The target was a helix-turn-helix transcriptional regulator from Actinomycetes, possibly a single domain of it, and the binder was a nanobody. Every structure and binding effect described here was computed, not measured.

Target sequence: MTDGRQPARPEIKPFCPYYGAAMSLLSKRWAGEILRALVVGPMRFGDFAATIPGITDRVLSQRLKDLEAAELVSREVQPSTPVRIDYRLTPGGEALGAVLLHLNGWALKWITVPGDRSHDRGS

Starting nanobody sequence: QVQLQESGGGLVQAGGSLRLSCKASGILLKDYIVTWYRQAPGKERELVALIFIDGNTFTVDSVKGRFTISRDNVQNTVYLEMNNLKPEDTAVYYCNAFDIARDKHYWGQGTQVTVSS

In silico complex, binder last:
Amino acid sequence: MTDGRQPARPEIKPFCPYYGAAMSLLSKRWAGEILRALVVGPMRFGDFAATIPGITDRVLSQRLKDLEAAELVSREVQPSTPVRIDYRLTPGGEALGAVLLHLNGWALKWITVPGDRSHDRGS
Amino acid sequence: QVQLQESGGGLVQAGGSLRLSCKASGILLKDYIVTWYRQAPGKERELVALIFIDGNTFTVDSVKGRFTISRDNVQNTVYLEMNNLKPEDTAVYYCNAFDIARDKHYWGQGTQVTVSS
């Protein structure tokens, strides 16, 4: 017969500043969606609107600048005529993209969106 | 009503220097990706250098270290400083302003650079 004692709870530590910084970045509107879109490959500026309905050019421009400053996205010059500017994930951005793919998989299973019956859990 | 005007071309001896200017009216170049292209006779137009809105630059390998692109926002002008010129740099040089959000390009008329040996 086991006794009724439970193991002590582990000590709760404050989040480290790195986790807080990551969450702050991802909380900016469209940041996660831009990174998720780039997981499949490089994109031109105009390609994001087809993938992220509702994003404006101004917000897209600012988010891409934010993600470049965070070293998660880079601009690449394709020296064609006329020039083509591609956005792609850096190695750090690819690592975060893998996390976002797992988040996407979790959301498909556990998140209910209005009007979507594909996630009926009461079968 | 958008106009780009290149100037500063001409004839120069090999090893010499020129500075090309691209002055705009109807737009502010600080809001555009500005690119210098060149086209030699019988060849396709090719990218030489560009300056992003944030001021970062890109230069192709064939002119790296010899050509420098810069922008003066007060004069609404973009420059191409060309040093140690070679006969293979002989071309018509074109300025281009690219509105990346609208996928729209504005072109200048070009300026001739001729480098004699």

The site on the target spanned strand residues R75, V77 and I85, loop residues R44 and P79 to V83, and helical residues F45, G46, D57, K65 and E68. Nanobody positions are numbered sequentially, not by an antibody scheme. Each trial changed the best nanobody so far, called the reference.

## Trial 1: positions 52 and 58

With F to M at position 52 and F to L at position 58, the predicted grip on the target loosened sharply. In the reference, both CDR2 rings rested on the target's V77, and F52 also covered R75 and I85. The replacements were still hydrophobic, yet no reliable pose emerged, suggesting that shape mattered at one or both positions.

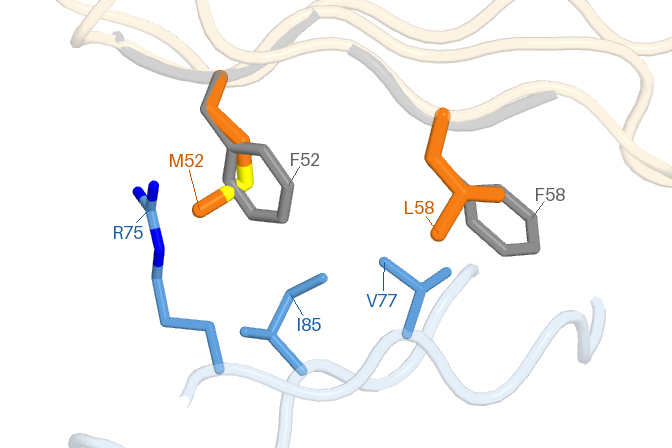
F to M at 52 and F to L at 58 near target R75, V77 and I85, with old side chains gray, new ones orange and target residues blue. Each close-up shows one of several predicted models, with close polar atoms joined by dashes; a bond that most other predictions lack is treated as absent in the text.

## Trial 2: positions 33 and 50

I to T at position 33 and L to E at position 50: a far worse predicted binder. I33, in CDR1, had only grazed the target's I85, while L50, in CDR2, had packed against V77. The variant could not be placed confidently. Burying a carboxylate against valine would be costly, although the two changes were not separated.

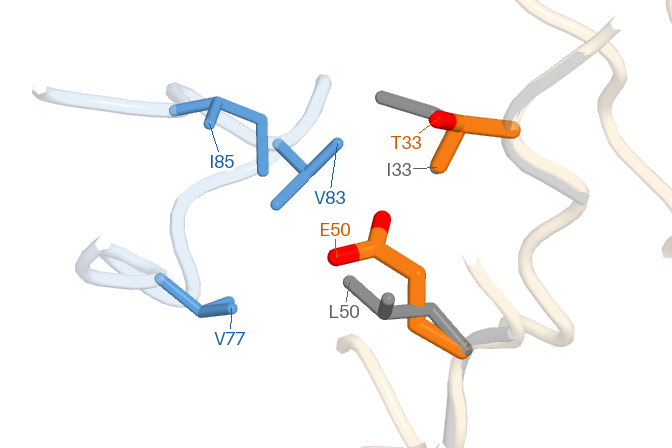
I to T at 33 and L to E at 50 near target V77, V83 and I85.

## Trial 3: positions 52 and 105

Following F to N at position 52 and H to F at position 105, the complex showed severely impaired predicted binding, with no dependable pose. A small amide probably could not replace the ring's coverage of the target's R75, V77 and I85. The change in CDR3, where H105 had touched the target's P82, may also have contributed.

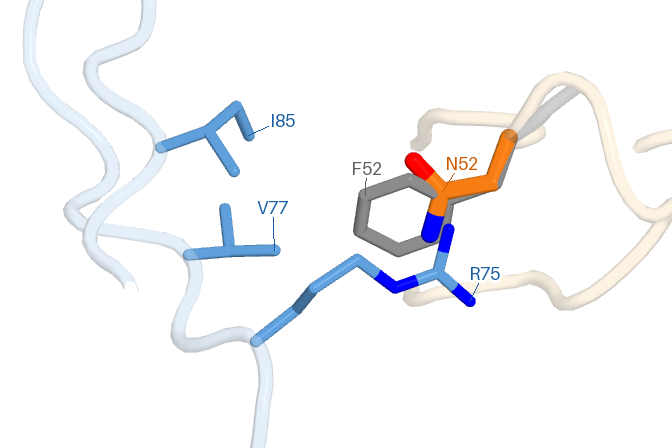
F to N at 52 near target R75, V77 and I85.

## Trial 4: positions 52 and 54

For F to Q at position 52 with D to E at position 54, the predicted affinity declined steeply, and the binding mode was uncertain. D54, in CDR2, had formed a salt bridge with the target's R75, close to its acidic E68. Glutamate preserved that charge, making the lost ring the likelier culprit.

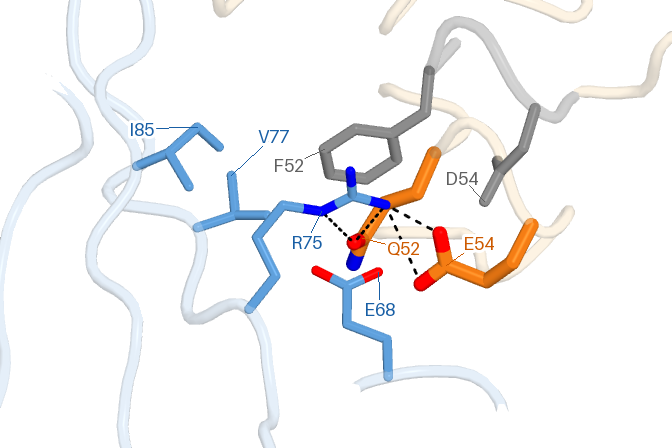
F to Q at 52 and D to E at 54 near target E68, R75, V77 and I85.

## Trial 5: position 50

Introducing L to S at position 50 gave much looser predicted binding. This change alone left the nanobody without a convincing pose. Serine is short and polar, so it probably left a gap where leucine had covered the target's V77.

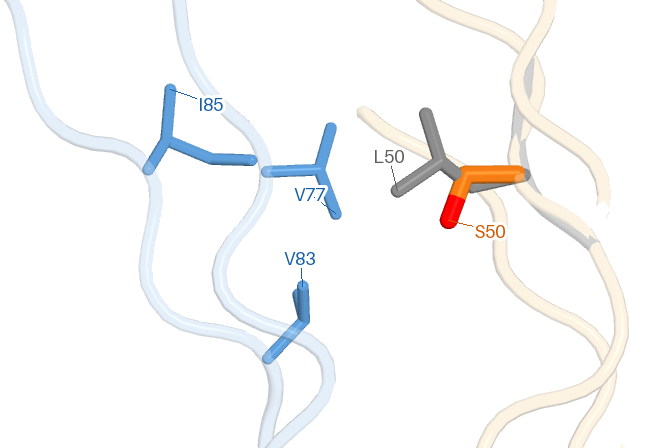
L to S at 50 near target V77, V83 and I85.

## Trial 6: positions 33 and 58

With I to L at position 33 and F to V at position 58, the modelled grip weakened greatly, and no trustworthy pose remained. Leucine altered the branching at a marginal contact with the target's I85. Valine, much smaller than phenylalanine, may have failed to reach the target's V77.

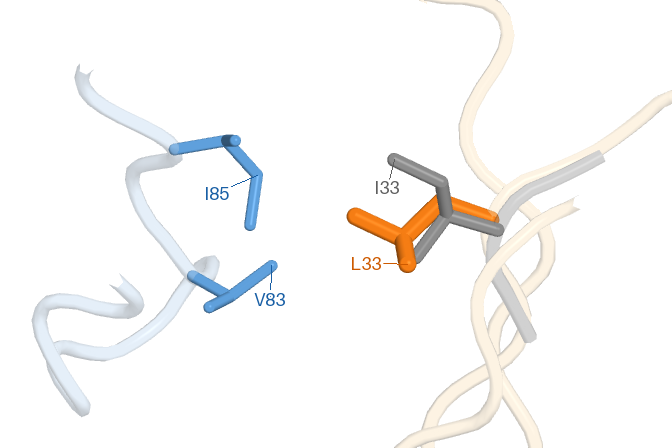
I to L at 33 near target V83 and I85.

## Trial 7: positions 56 and 58

N to K at position 56 and F to S at position 58: a much poorer predicted binder, with an unresolved pose. N56, in CDR2, had brushed the target's R75, which could repel a lysine. Serine meanwhile removed a ring from the target's V77. Either effect could explain the loss.

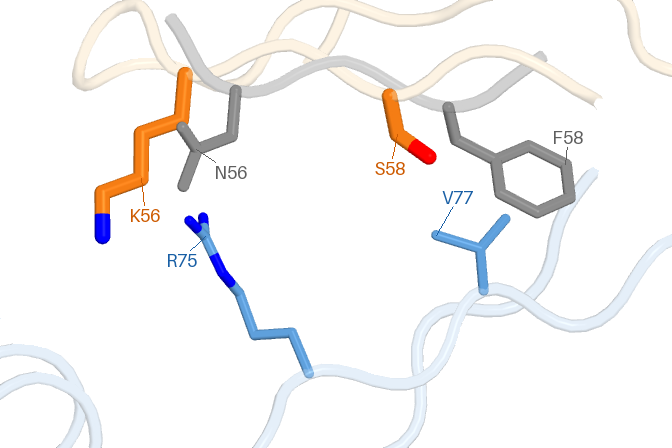
N to K at 56 and F to S at 58 near target R75 and V77.

## Trial 8: positions 50 and 98

After L to R at position 50 and F to K at position 98, computed binding was badly impaired. L50 had lain against the target's V77, and F98, in CDR3, against V83. Valines offer nothing to offset a buried charge, which may explain why no credible pose was found.

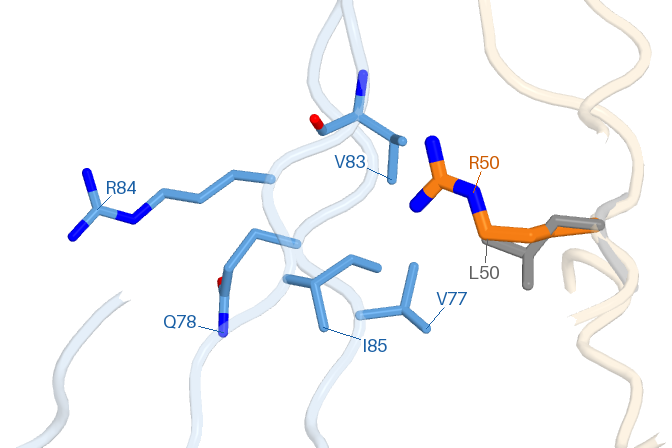
L to R at 50 near target V77, V83 and I85.

## Trial 9: positions 52 and 58

For F to L at position 52 with F to D at position 58, the expected affinity fell sharply, and the pose was indeterminate. Both rings over the target's V77 were gone again. Leucine offered less surface, and aspartate put a charge at a previously nonpolar contact.

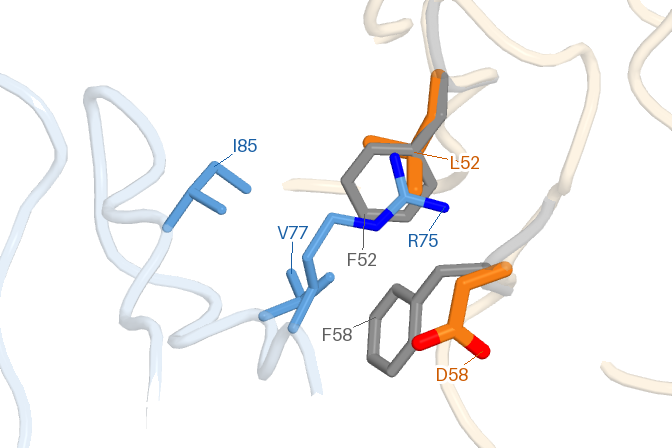
F to L at 52 and F to D at 58 near target R75, V77 and I85.

## Trial 10: positions 50 and 56

Introducing L to K at position 50 and N to S at position 56 gave far looser modelled binding and no reliable pose. N56 had scarcely met the target's R75. Losing leucine against V77 was the more plausible cause, since that had been enough in trial 5.

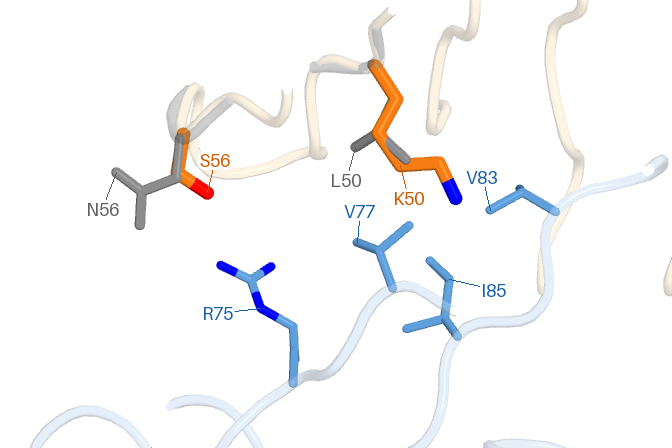
L to K at 50 and N to S at 56 near target R75, V77, V83 and I85.

## Trial 11: positions 33 and 56

With I to V at position 33 and N to E at position 56, the predicted grip tightened. Though smaller, V33 packed against the target's I85, which I33 had only skimmed. E56 gained a salt bridge to R75, while taking D54's place near the like-charged E68.

CDR3 contacts shifted too. F98 reached the target's I85 and D103 paired with R44, whereas I100 left I85 and A101 left D57. Neither change could be credited alone, and both entered the new reference.

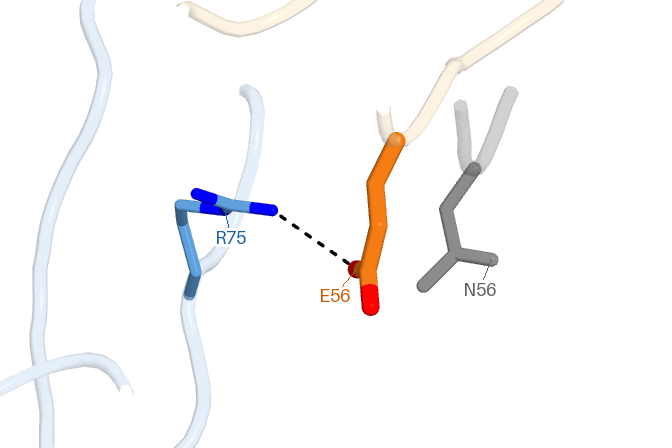
N to E at 56 near target R75.

## Trial 12: positions 52 and 105

F to D at position 52 and H to N at position 105: a far weaker predicted binder that could not be positioned reliably. Aspartate might in principle pair with the target's R75, but would cover V77 and I85 poorly. The binder's histidine contact with P82 was sacrificed as well.

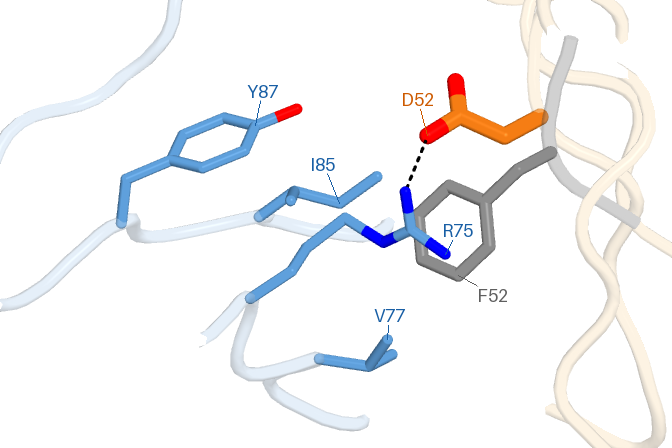
F to D at 52 near target R75, V77, I85 and Y87.

## Trial 13: positions 34 and 56

Following V to A at position 34 and E to N at position 56, predicted binding was essentially unchanged. Position 34, in CDR1, made no lasting target contact in either form. N56 gave up the salt bridge to the target's R75, D54 again lay near E68, and L50 gained contact with V83. The bridge thus seemed dispensable, hinting that V33 mattered in trial 11, although A34 complicated the comparison. The reference was kept.

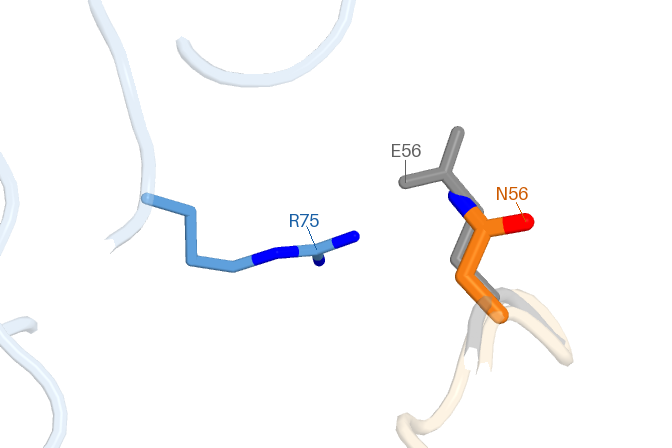
E to N at 56 near target R75.

## Trial 14: positions 58 and 103

For F to W at position 58 with D to T at position 103, the computed affinity dropped steeply, leaving no clear pose. The larger ring may have fitted poorly against the target's V77, and threonine could not maintain the salt bridge from CDR3 to R44.

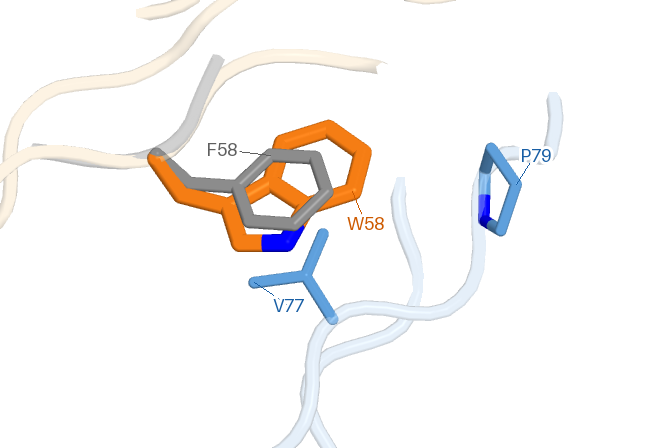
F to W at 58 near target V77 and P79.

## Trial 15: position 100

Introducing I to D at position 100 gave tighter predicted binding. Aspartate preserved this CDR3 position's packing on the target's F45 and added a salt bridge to R44, against which D103 now also packed. An acid apparently suited this spot beside an arginine better than a purely hydrophobic side chain. The variant became the reference.

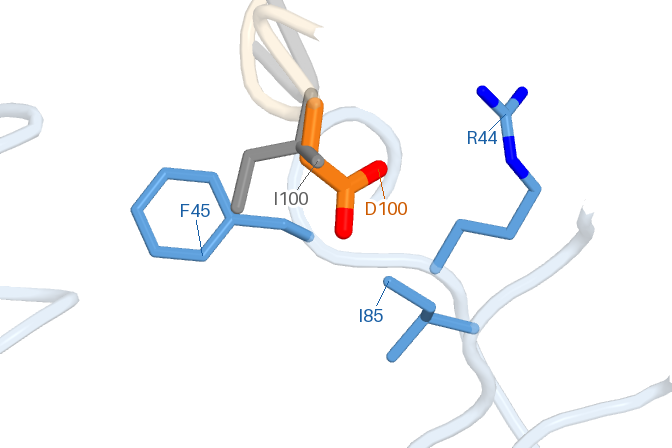
I to D at 100 near target R44, F45 and I85.

## Trial 16: positions 100 and 103

With D to E at both positions 100 and 103, the modelled grip neither tightened nor loosened appreciably. E100 stayed on the target's F45 but exchanged the R44 salt bridge for a hydrogen bond to Y87. E103 still paired with R44, but stopped packing on it and approached the acidic D47, while F98 lost contact with V83. Gains and losses may have cancelled, and the reference stood.

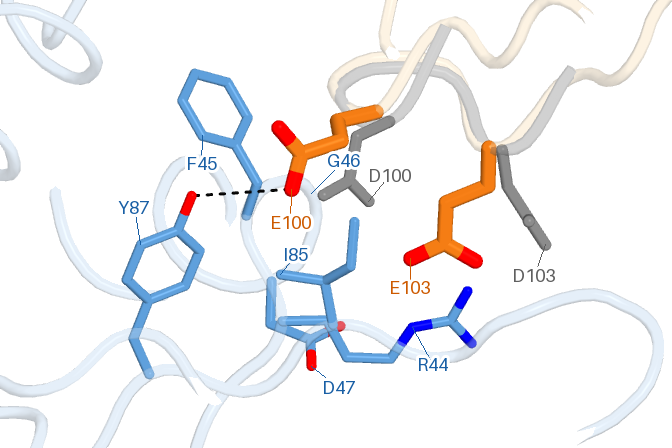
D to E at 100 and 103 near target R44, F45, D47 and Y87.

## Trial 17: position 58

F to N at position 58: a far worse predicted binder. Asparagine hardly reached the target's V77, and the loss spread. Framework residues Y37 and L47 stopped packing on the target's P82 and P79, respectively, and F98 left V83. The ring at 58 therefore appeared to help seat the nanobody against the neighboring target loop.

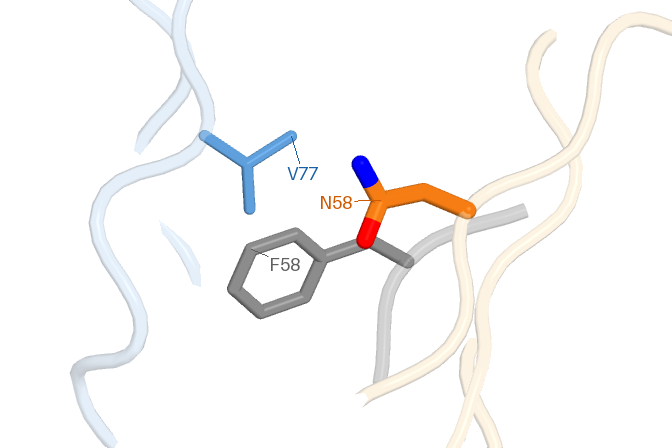
F to N at 58 near target V77.

## Trial 18: positions 52 and 102

After F to W at position 52 and R to T at position 102, predicted binding was heavily impaired, with no secure pose. Tryptophan may have been too bulky for the space over the target's R75, V77 and I85. However, threonine also removed a salt bridge from CDR3 to the target's D57.

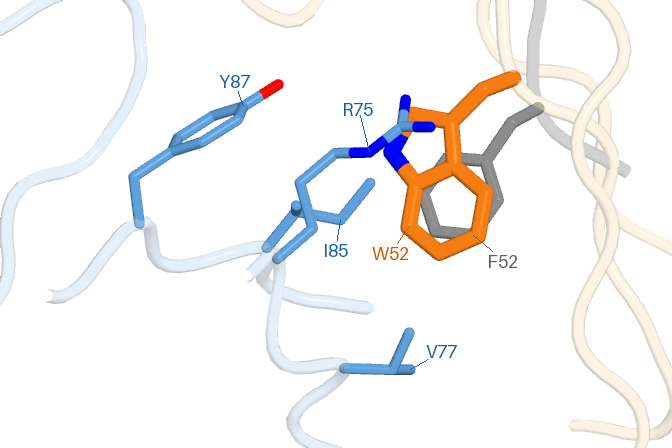
F to W at 52 near target R75, V77, I85 and Y87.

## Trial 19: positions 31 and 53

For D to N at position 31 with I to Q at position 53, the predicted affinity improved. Neither position, in CDR1 and CDR2 respectively, touched the target consistently before or after. D100 even lost its salt bridge to the target's R44, and D103 its packing there, so the contacts did not explain the gain. Both changes were kept.

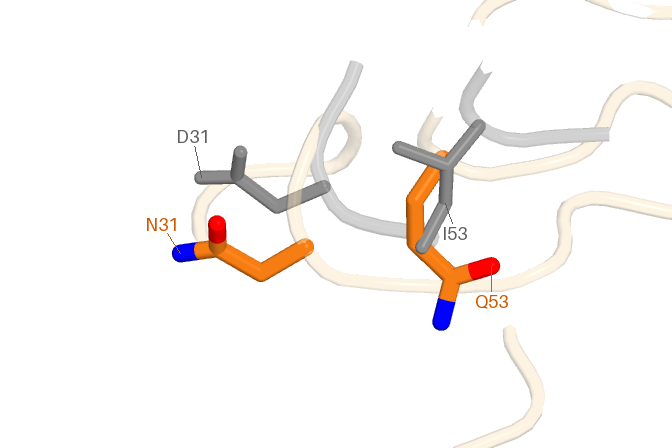
D to N at 31 and I to Q at 53, with no target residue close enough to draw.

## The resulting design

The best design came from trial 19 and carried N31, V33, Q53, E56 and D100. It was predicted to bind far better than the starting nanobody, with a confidently modelled interface.

Final sequence: QVQLQESGGGLVQAGGSLRLSCKASGILLKNYVVTWYRQAPGKERELVALIFQDGETFTVDSVKGRFTISRDNVQNTVYLEMNNLKPEDTAVYYCNAFDDARDKHYWGQGTQVTVSS

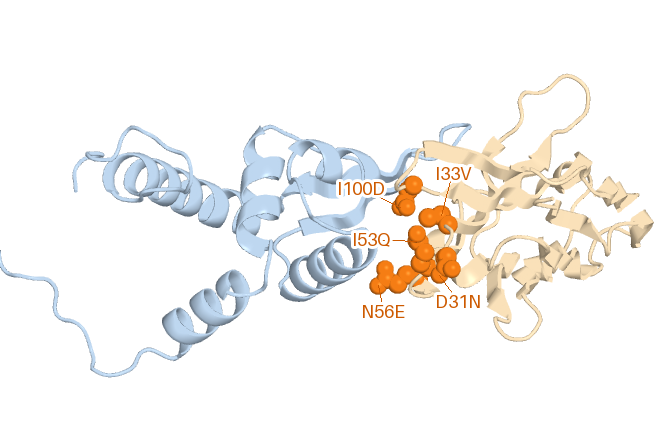
The final complex, with the target pale blue, the binder pale orange and side chains that differ from the start as orange spheres.

The predictions favored a closely fitted hydrophobic cluster of binder residues L50, F52 and F58 over the target's V77, with V33 and F98 on I85. The evidence was firmest for L50 and F58, where single changes were very damaging. Every variant replacing F52 also fared badly, but each carried a second change. Framework residues Y37, R45 and L47, never varied, held the target's P79 to V83 loop through packing and backbone hydrogen bonds, with H105 on P82.

Around this core, the favored design matched charges: binder D54 and E56 faced the target's R75, D103 faced R44, and R102 faced D57. An acid at 100 beside the target's F45 was also favored, although its salt bridge did not persist, and the bridge from 56 seemed optional. The changes to avoid, by these predictions, were polar or charged side chains over V77 and, less certainly, smaller or bulkier substitutes for the phenylalanines at 52 and 58.